Q: The target is the bacterial Immunity protein 51, with this sequence: MDYKNINKRIAPFTLLVFDEDPQKVRGSLIYYPDGEYRQEVFDTREDEGVEGNGYDWASLALVFLEEKMPELSDAIDFDPEGSMFCAYSSNVDALARFALGLKEFCDDIDTMKDLFSRAELD

The starting minibinder is: SLPKIRSYINLLRLTIRLLGMAIKSYKAGSSNSNITEEEIQLLIAAIQRTAKRLADEIDRELQ

Co-folded model of the target and the binder:
């Protein structure tokens, strides 16, 4: 799979593929929330303290993973920070498929709001 | 606040780690490297932005 071409398709997310050790290729899918991209989804739960930070993005991404791409659950781990969404895997093809699915999901705001209504908050 | 300062420090640590791995991959790869200069610049910009936010938050704590 051509990972460089994928980044054009998944903006604002970025897939980083680390291959300096050919025996330990791994990837990270990252996004630094800007308070604007899809913020209206997180605003639906603002009264619960949701800010749209990296933890909130990870909560949304987790419910998406579990409901829409559960076959990838064993391959995908999350490591968010307050201003950074981060998913990682040693299975870069799985992470790339997840990134494409997540971007397509984020293109559908009504579906995002529906799934986020079921997210467990951190 | 001290929790915000700690959060920015943690974010810097993680982003610098990602940058280090990206630079290693970029230098180790040929023209087929999966890390691009644009991705390296994205991480550099994130570090610069976070460092400024940290400095601003420290200034607020000292007032």
């Amino acid at each position: 799979m051509d990972y460089k071409n994928i980044n054009k398709r998944i903006a604002p997310f970025t897939l980083l593929v680390f291959d300096e050790d050919p025996q330990k290729v791994r990837g990270s899918l990252i996004y630094y929330p800007d308070g604007e991209y899809r913020q209206e989804v997180f605003d639906t739960r603002e009264d619960e303290g949701v800010e749209g930070n990296g933890y909130d993005w990870a909560s949304l991404a987790l419910v998406f993973l579990e409901e829409k791409m559960p076959e990838l659950s064993d391959a995908i781990d999350f490591d968010p920070e307050g201003s950074m969404f981060c998913a990682y895997s040693s299975n870069v093809d799985a992470l790339a498929r997840f990134a494409l699915g997540l971007k397509e999901f984020c293109d559908d705001i009504d579906t995002m709001k529906d799934l986020f209504s079921r997210a467990e908050l951190d | 606040s001290l929790p915000k300062i700690r959060s920015y420090i943690n974010l810097l640590r993680l982003t610098i780690r990602l940058l280090g791995m990206a630079i290693k991959s970029y230098k180790a790869g040929s023209s087929n490297s999966n890390i691009t200069e644009e991705e390296i610049q994205l991480l550099i910009a994130a570090i610069q932005r976070t460092a400024k936010r940290l400095a601003d938050e420290i200034d607020r704590e000292l007032q």

A: The structures and outcomes discussed here all come from computational prediction, and none has been measured.

Q: What is your best estimate: does the binder mutation S25Y strengthen, weaken or preserve binding?

A: Weakens it greatly, by this estimate. Ser25, in the binder's first helix, hydrogen-bonds to the target's Glu20 and to the backbone of Asp19 and Glu20. With tyrosine there is no reliable bound arrangement, perhaps because a rigid ring fits poorly against that acidic loop.

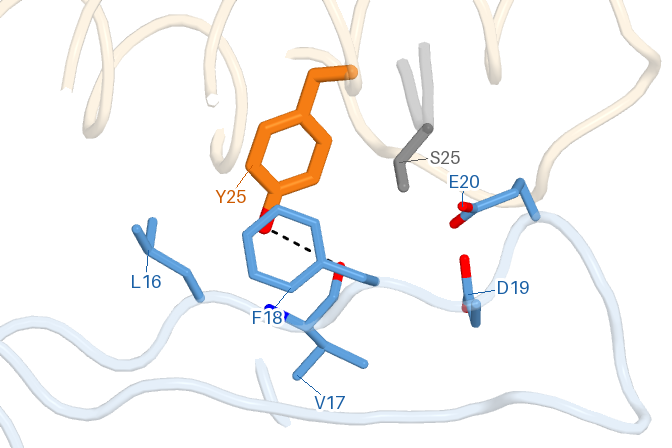
S25Y, with the old side chain in gray, the new one in orange and target residues, including Phe18, Asp19 and Glu20, in blue. In every panel, a dashed line is a polar contact in that particular model; the description keeps to bonds found in a majority of the models.

Q: Is the S25R mutant predicted to bind more tightly than the parent, meaning the best design so far?

A: Yes, it is predicted to bind more tightly, and it becomes the parent. Arginine trades serine's hydrogen bonds for a salt bridge to target Asp19 and packing against Phe18 and Glu20. A flexible, positive side chain plausibly suits this acidic loop. Other contacts shift too: binder Lys24 and Ala28 leave target Glu20, while binder Asn34 gains hydrogen bonds to the target backbone.

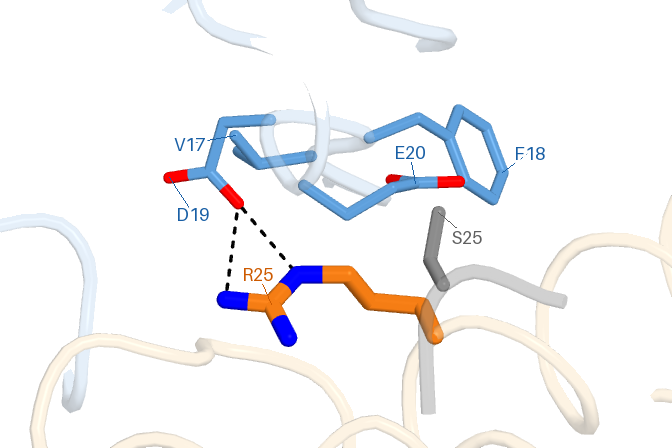
S25R beside target Phe18, Asp19 and Glu20.

Q: In the model, does L42G favor binding or disfavor it?

A: Neither, it seems, so the parent stays. Leu42, in the binder's second helix, rests against target Tyr32, and glycine gives that up. New contacts, from binder Leu11 to target Tyr32 and binder Ile35 to target Leu16, may compensate.

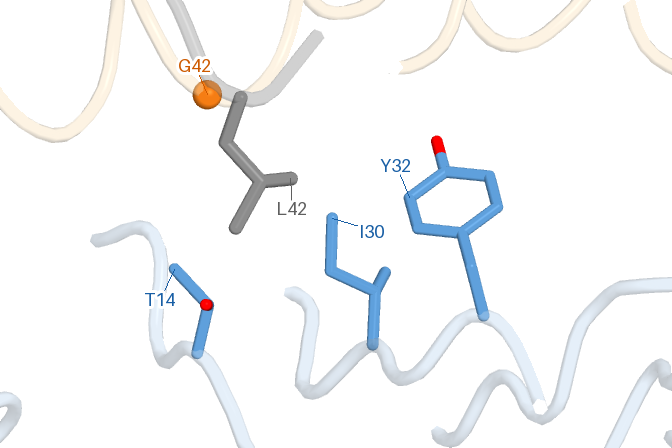
L42G with target Thr14, Ile30 and Tyr32.

Q: Is L18V expected to bind the target more tightly than the parent does?

A: No, it is expected to bind far less tightly. Leu18, in the binder's first helix, lies against target Phe18, whereas valine only grazes that ring and target Leu16. Valine is probably too short to fill this hydrophobic space, and its branching near the backbone is less suited to a helix.

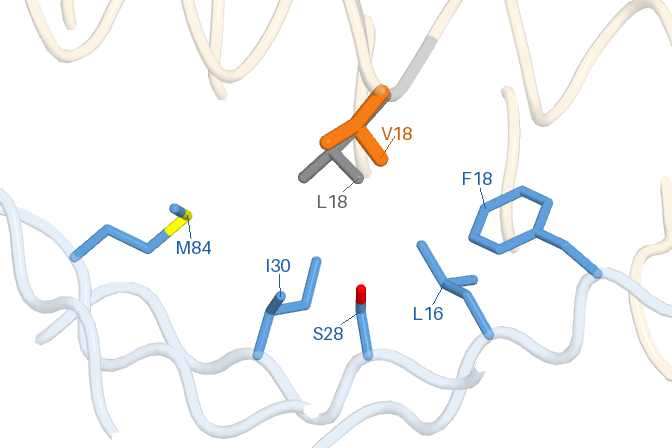
L18V among target Leu16, Phe18, Ile30 and Met84.

Q: Would you estimate that L43G strengthens, weakens or preserves binding?

A: Weakens it sharply, by this estimate. Leu43, in the binder's second helix, only brushes target Leu16, Ile30 and Tyr32, yet the glycine mutant cannot be placed on the target with confidence. Such light contacts hardly explain the loss; leucine may also support the binder's own fold.

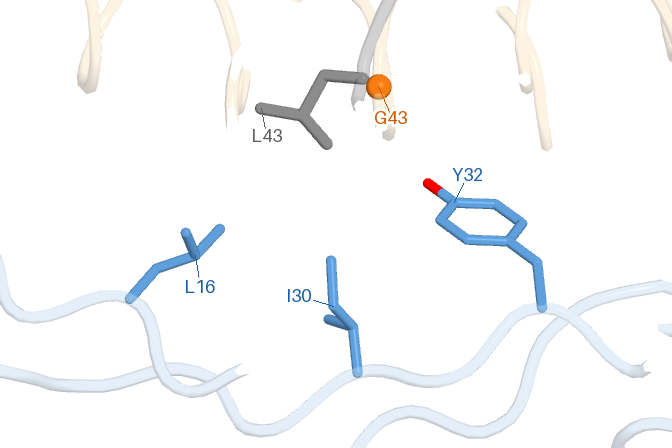
L43G laid onto the parent's pose, near target Leu16, Ile30 and Tyr32.

Q: Does the model have T15F binding more tightly than the parent?

A: No; modelled binding is much weaker. Thr15, in the binder's first helix, hydrogen-bonds to target Tyr32. Phenylalanine removes the hydroxyl and adds considerable bulk, and either could be why no convincing complex emerges.

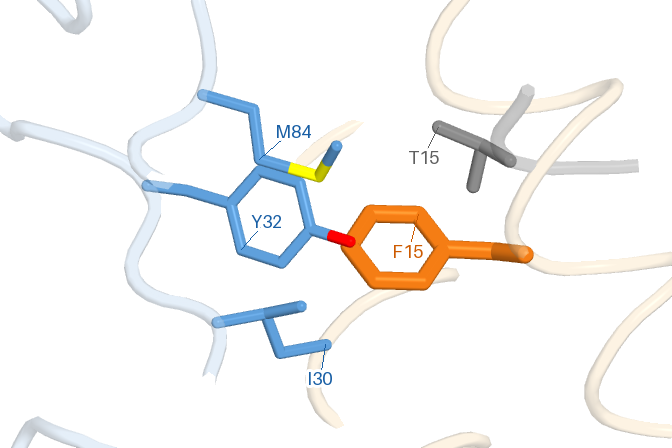
T15F with target Ile30, Tyr32 and Met84.

Q: Is R53K predicted to favor binding or disfavor it?

A: Neither, it seems, and it is not kept. At this position in the binder's second helix, neither arginine nor lysine holds a lasting contact with the target, so exchanging positive side chains probably has little to disturb.

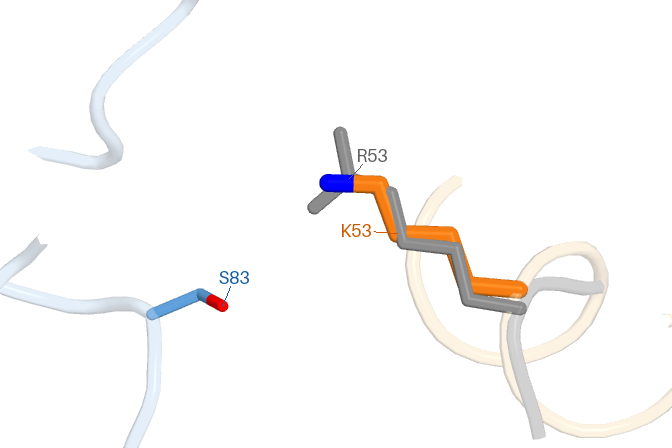
R53K near target Ser83.

Q: Would you expect R53M to bind more tightly than the parent?

A: No, about as tightly in the prediction, so binder Arg53 stays. Methionine makes a glancing contact with target Ser83, and binder Leu11 and Ile35 gain some packing, without evident benefit. The charge here appears dispensable.

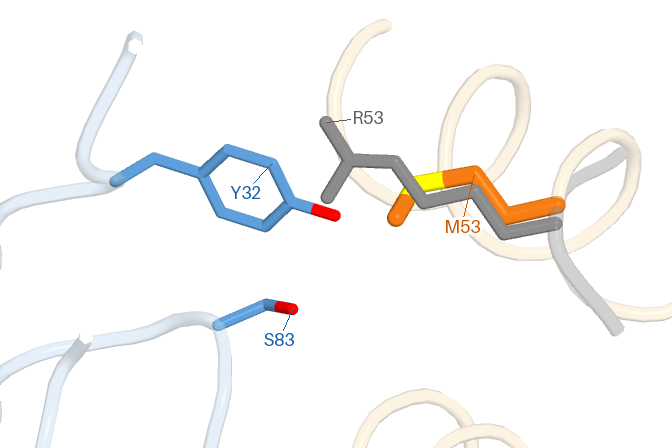
R53M with target Tyr32 and Ser83.

Q: By your estimate, does N34H strengthen, weaken or preserve binding?

A: Weakens it severely, by this estimate. Asn34, in the binder's loop, sits against target Tyr3 and Val17 and hydrogen-bonds to the backbone of Leu15 and Val17. Histidine keeps the packing but loses those bonds. That suggests the value lies in asparagine's amide, which can both donate and accept hydrogen bonds along a strand.

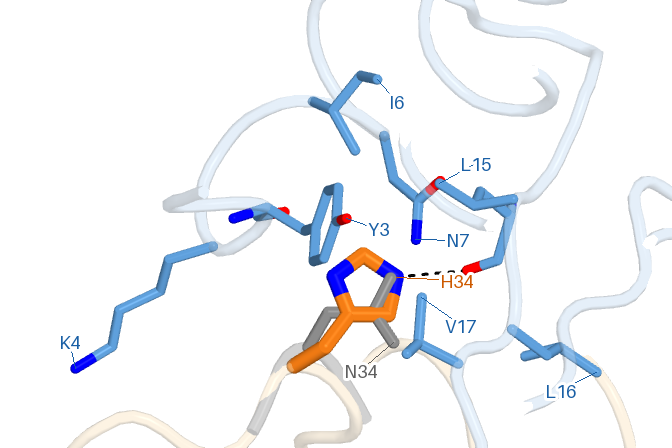
N34H with target Tyr3, Leu15 and Val17.

Q: Compared with the parent, is L43Y computed to bind more tightly?

A: No; computed binding is far weaker. Binder Leu43's light contacts with target Leu16, Ile30 and Tyr32 give way to a complex too uncertain to interpret. Since glycine also fares badly, the site seems to need a medium-sized nonpolar side chain.

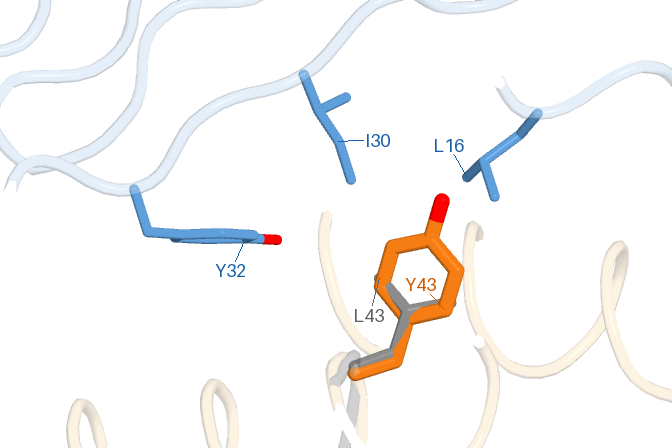
L43Y superimposed on the parent's pose, with target Leu16, Ile30 and Tyr32.

Q: Does E39R favor or disfavor binding in the prediction?

A: Strongly disfavors it, the model says. Glu39, in the binder's second helix, hydrogen-bonds to target Asn7 and leans on Leu16. With arginine, the binder has no dependable placement. A longer, positive donor probably cannot replace this acceptor, however well arginine serves at binder position 25.

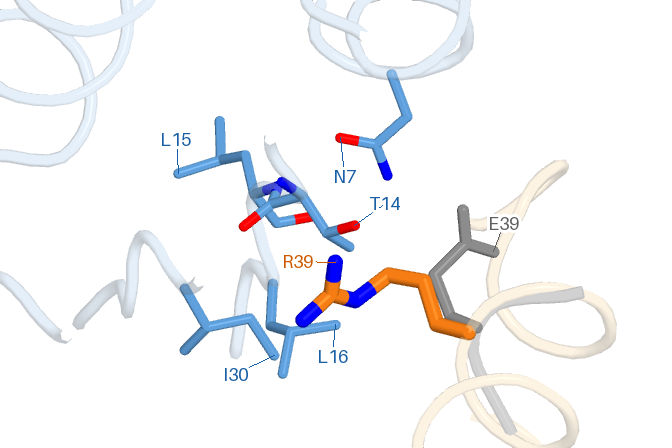
E39R overlaid on the parent's pose, near target Asn7, Thr14 and Leu16.

Q: Is R17F modelled as binding more tightly than the parent?

A: No, about as tightly in the model, and the parent is unchanged. Arg17, in the binder's first helix, just reaches target Tyr88, and phenylalanine finds no consistent partner. That marginal contact apparently contributes little.

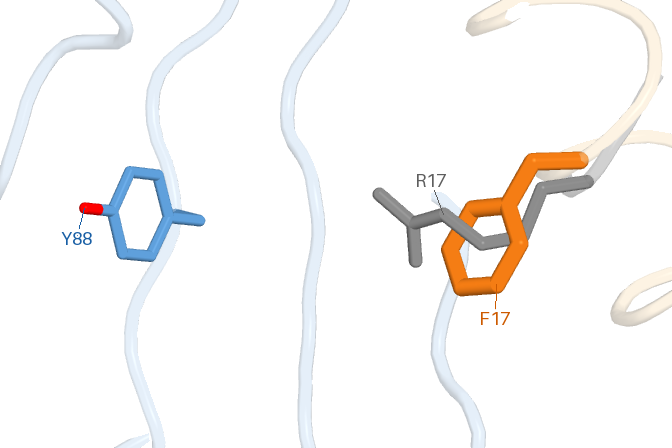
R17F near target Tyr88.

Q: What is your estimate for S7D: stronger, weaker or preserved binding?

A: Stronger, by this estimate, so the parent now carries S7D+S25R. Ser7, early in the binder's first helix, only skims target Glu81, while aspartate settles against Gly82. Binder Leu11 also gains packing with target Tyr32, and binder Arg25 with target Asp19. Aspartate forms no salt bridge, so the benefit may come from a closer overall fit.

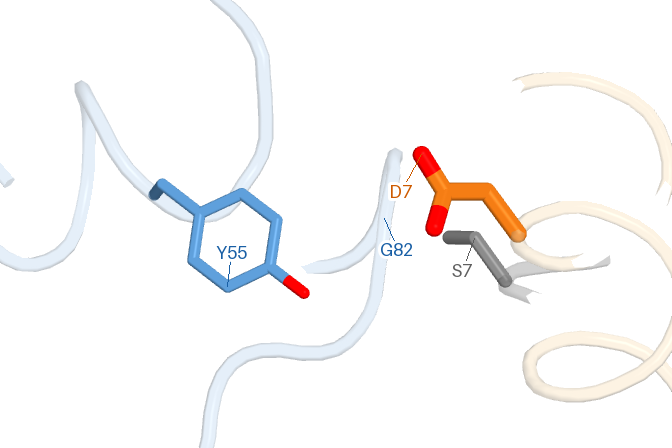
S7D with target Tyr55 and Gly82.

Q: Is L18N predicted to bind more tightly than this parent?

A: No; predicted binding is much weaker. Binder Leu18 now contacts target Phe18 and Ile30. Asparagine meets target Leu16 instead, and binder Asp7 loses its contact with target Gly82. A short polar side chain seems a poor match for this oily patch; as with valine, leucine's reach is missing.

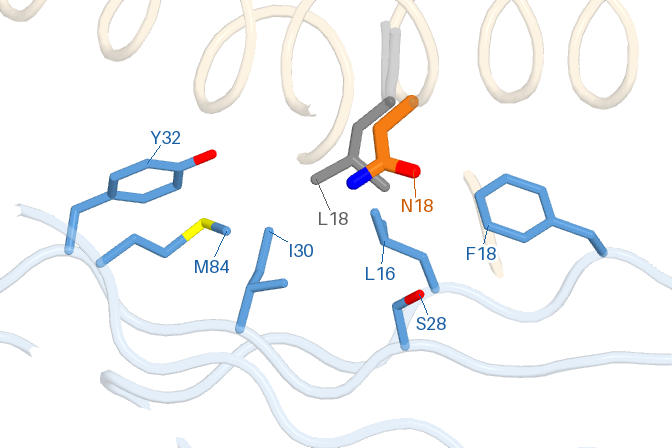
L18N among target Leu16, Phe18 and Ile30.

Q: Is I35W expected to favor binding or disfavor it?

A: It is expected to disfavor it heavily. Ile35, in the binder's loop, nestles against target Phe18, and the tryptophan mutant yields no trustworthy complex. Both residues are hydrophobic, so the likely trouble is the size of the indole ring.

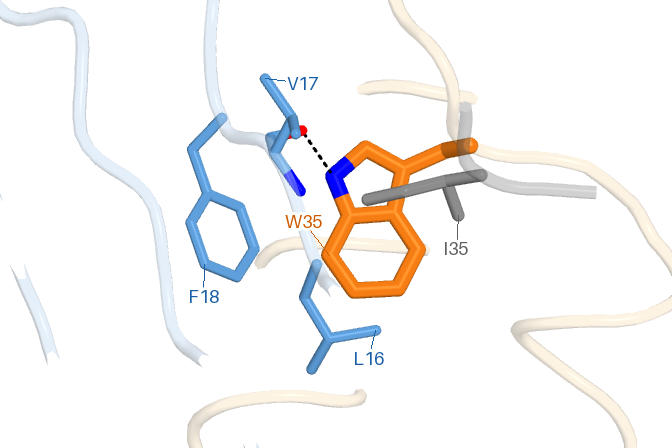
I35W beside target Leu16, Val17 and Phe18.

Q: In the model, does D7L bind more tightly than the parent does?

A: No, it is modelled as binding less tightly. Leucine contacts target Tyr55 in place of Gly82, and binder Leu18 loses touch with target Ile30. Aspartate may seat the helix against the target's loop better than either leucine or serine does.

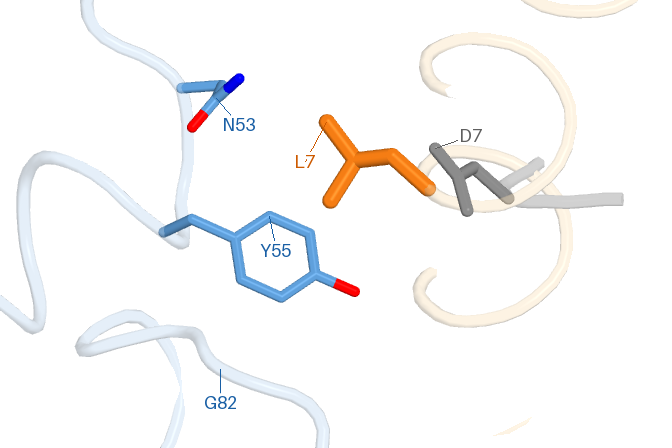
D7L with target Asn53, Tyr55 and Gly82.

Q: Do you estimate that L11V strengthens, weakens or preserves binding?

A: Strengthens it, by this estimate, and the mutation joins the parent. In the binder's first helix, valine retains leucine's contacts with target Tyr32, Ser83 and Met84 and adds Glu81. Binder Asp7 gains hydrogen bonds to the backbone of target Gly82 and Ser83, although it also comes near the negative Glu81. The smaller side chain may let the helix approach closely enough for those bonds to outweigh the repulsion.

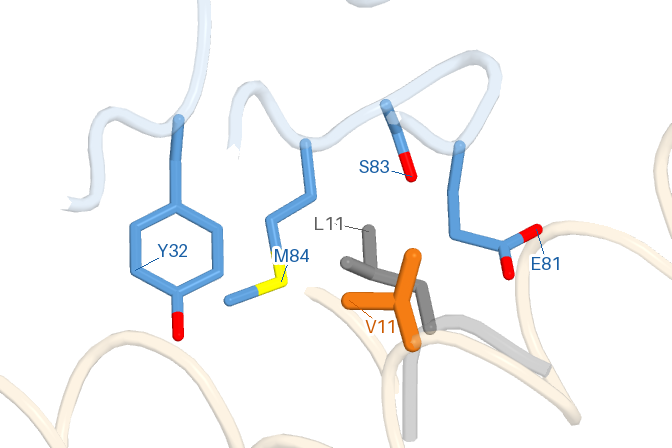
L11V with target Tyr32, Glu81, Ser83 and Met84.

Q: Does the prediction have S31L binding more tightly than the parent?

A: No, predicted binding is essentially unchanged, and serine stays. Ser31, in the binder's loop, hydrogen-bonds through its backbone to target Lys4, which leucine only brushes. That bond seems to matter little.

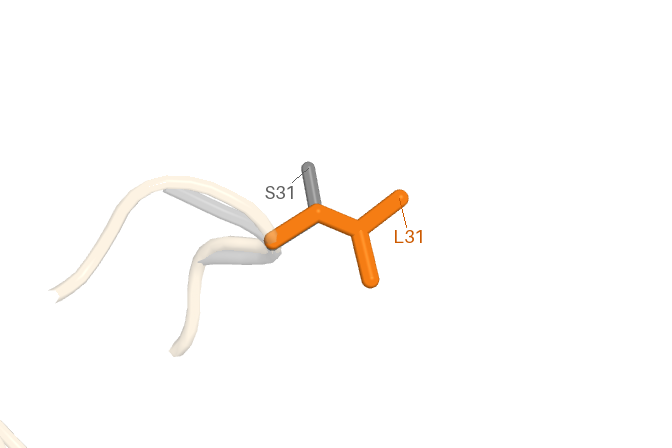
S31L in close-up, with no target residue near enough to be drawn.

Q: Does R25L favor or disfavor binding, as modelled?

A: Greatly disfavors it, as modelled. Binder Arg25 lies along target Phe18 and Glu20 and pairs with Asp19; with leucine, no credible binding arrangement appears. Leucine can offer neither arginine's salt bridge nor serine's hydrogen bonds. Taken with tyrosine, this suggests the site needs a polar group on a small or flexible side chain.

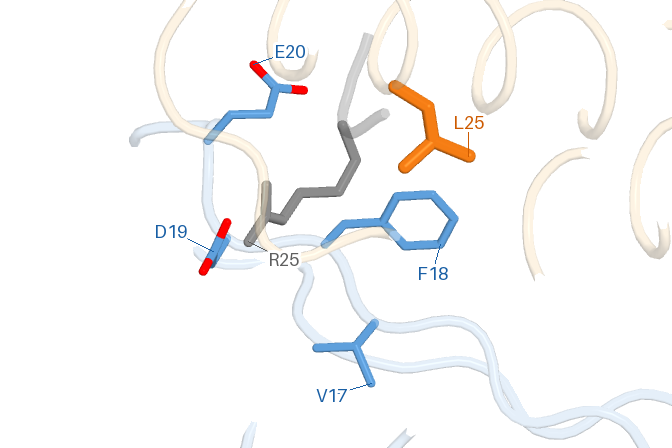
R25L beside target Phe18, Asp19 and Glu20.

Q: Which design ranks highest overall?

A: The S7D+L11V+S25R mutant, which ranks far above the start and has a confidently predicted interface. Its sequence is: SLPKIRDYINVLRLTIRLLGMAIKRYKAGSSNSNITEEEIQLLIAAIQRTAKRLADEIDRELQ

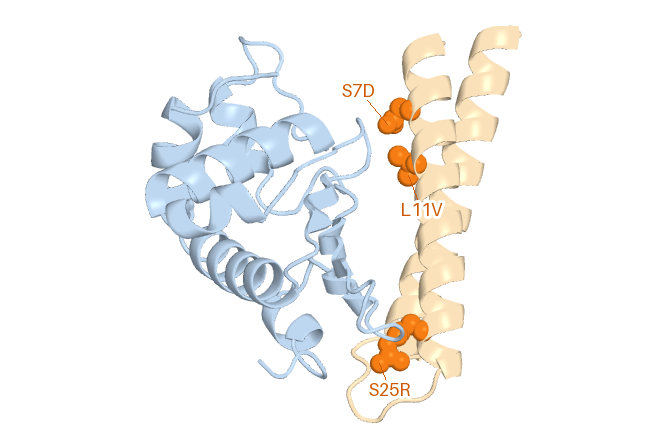
The whole final complex, with the target in pale blue, the binder in pale orange and the side chains of S7D+L11V+S25R as orange spheres.

Q: What does this target want from a binder?

A: The predictions favor well-sized aliphatic side chains over the target's Leu16, Phe18 and Ile30, supplied by binder Leu18, Ile35 and Leu43. At binder position 11, facing target Tyr32 and the loop from Glu81 to Met84, they prefer valine to leucine.

Around that hydrophobic center, they favor specific polar partners. Binder Arg25 pairs with target Asp19, binder Thr15 with target Tyr32, and binder Glu39 with target Asn7. The target's backbone is a partner too, at Leu15 and Val17 for binder Asn34, and at Gly82 and Ser83 for binder Asp7.

Binder positions 17, 31, 42 and 53 tolerate the mutations tried, without predicted gain. Elsewhere on the binder, the predictions argue against large rings at 15, 25, 35 and 43, shorter side chains at 18, glycine at 43, leucine at 7 or 25, histidine at 34 and arginine at 39.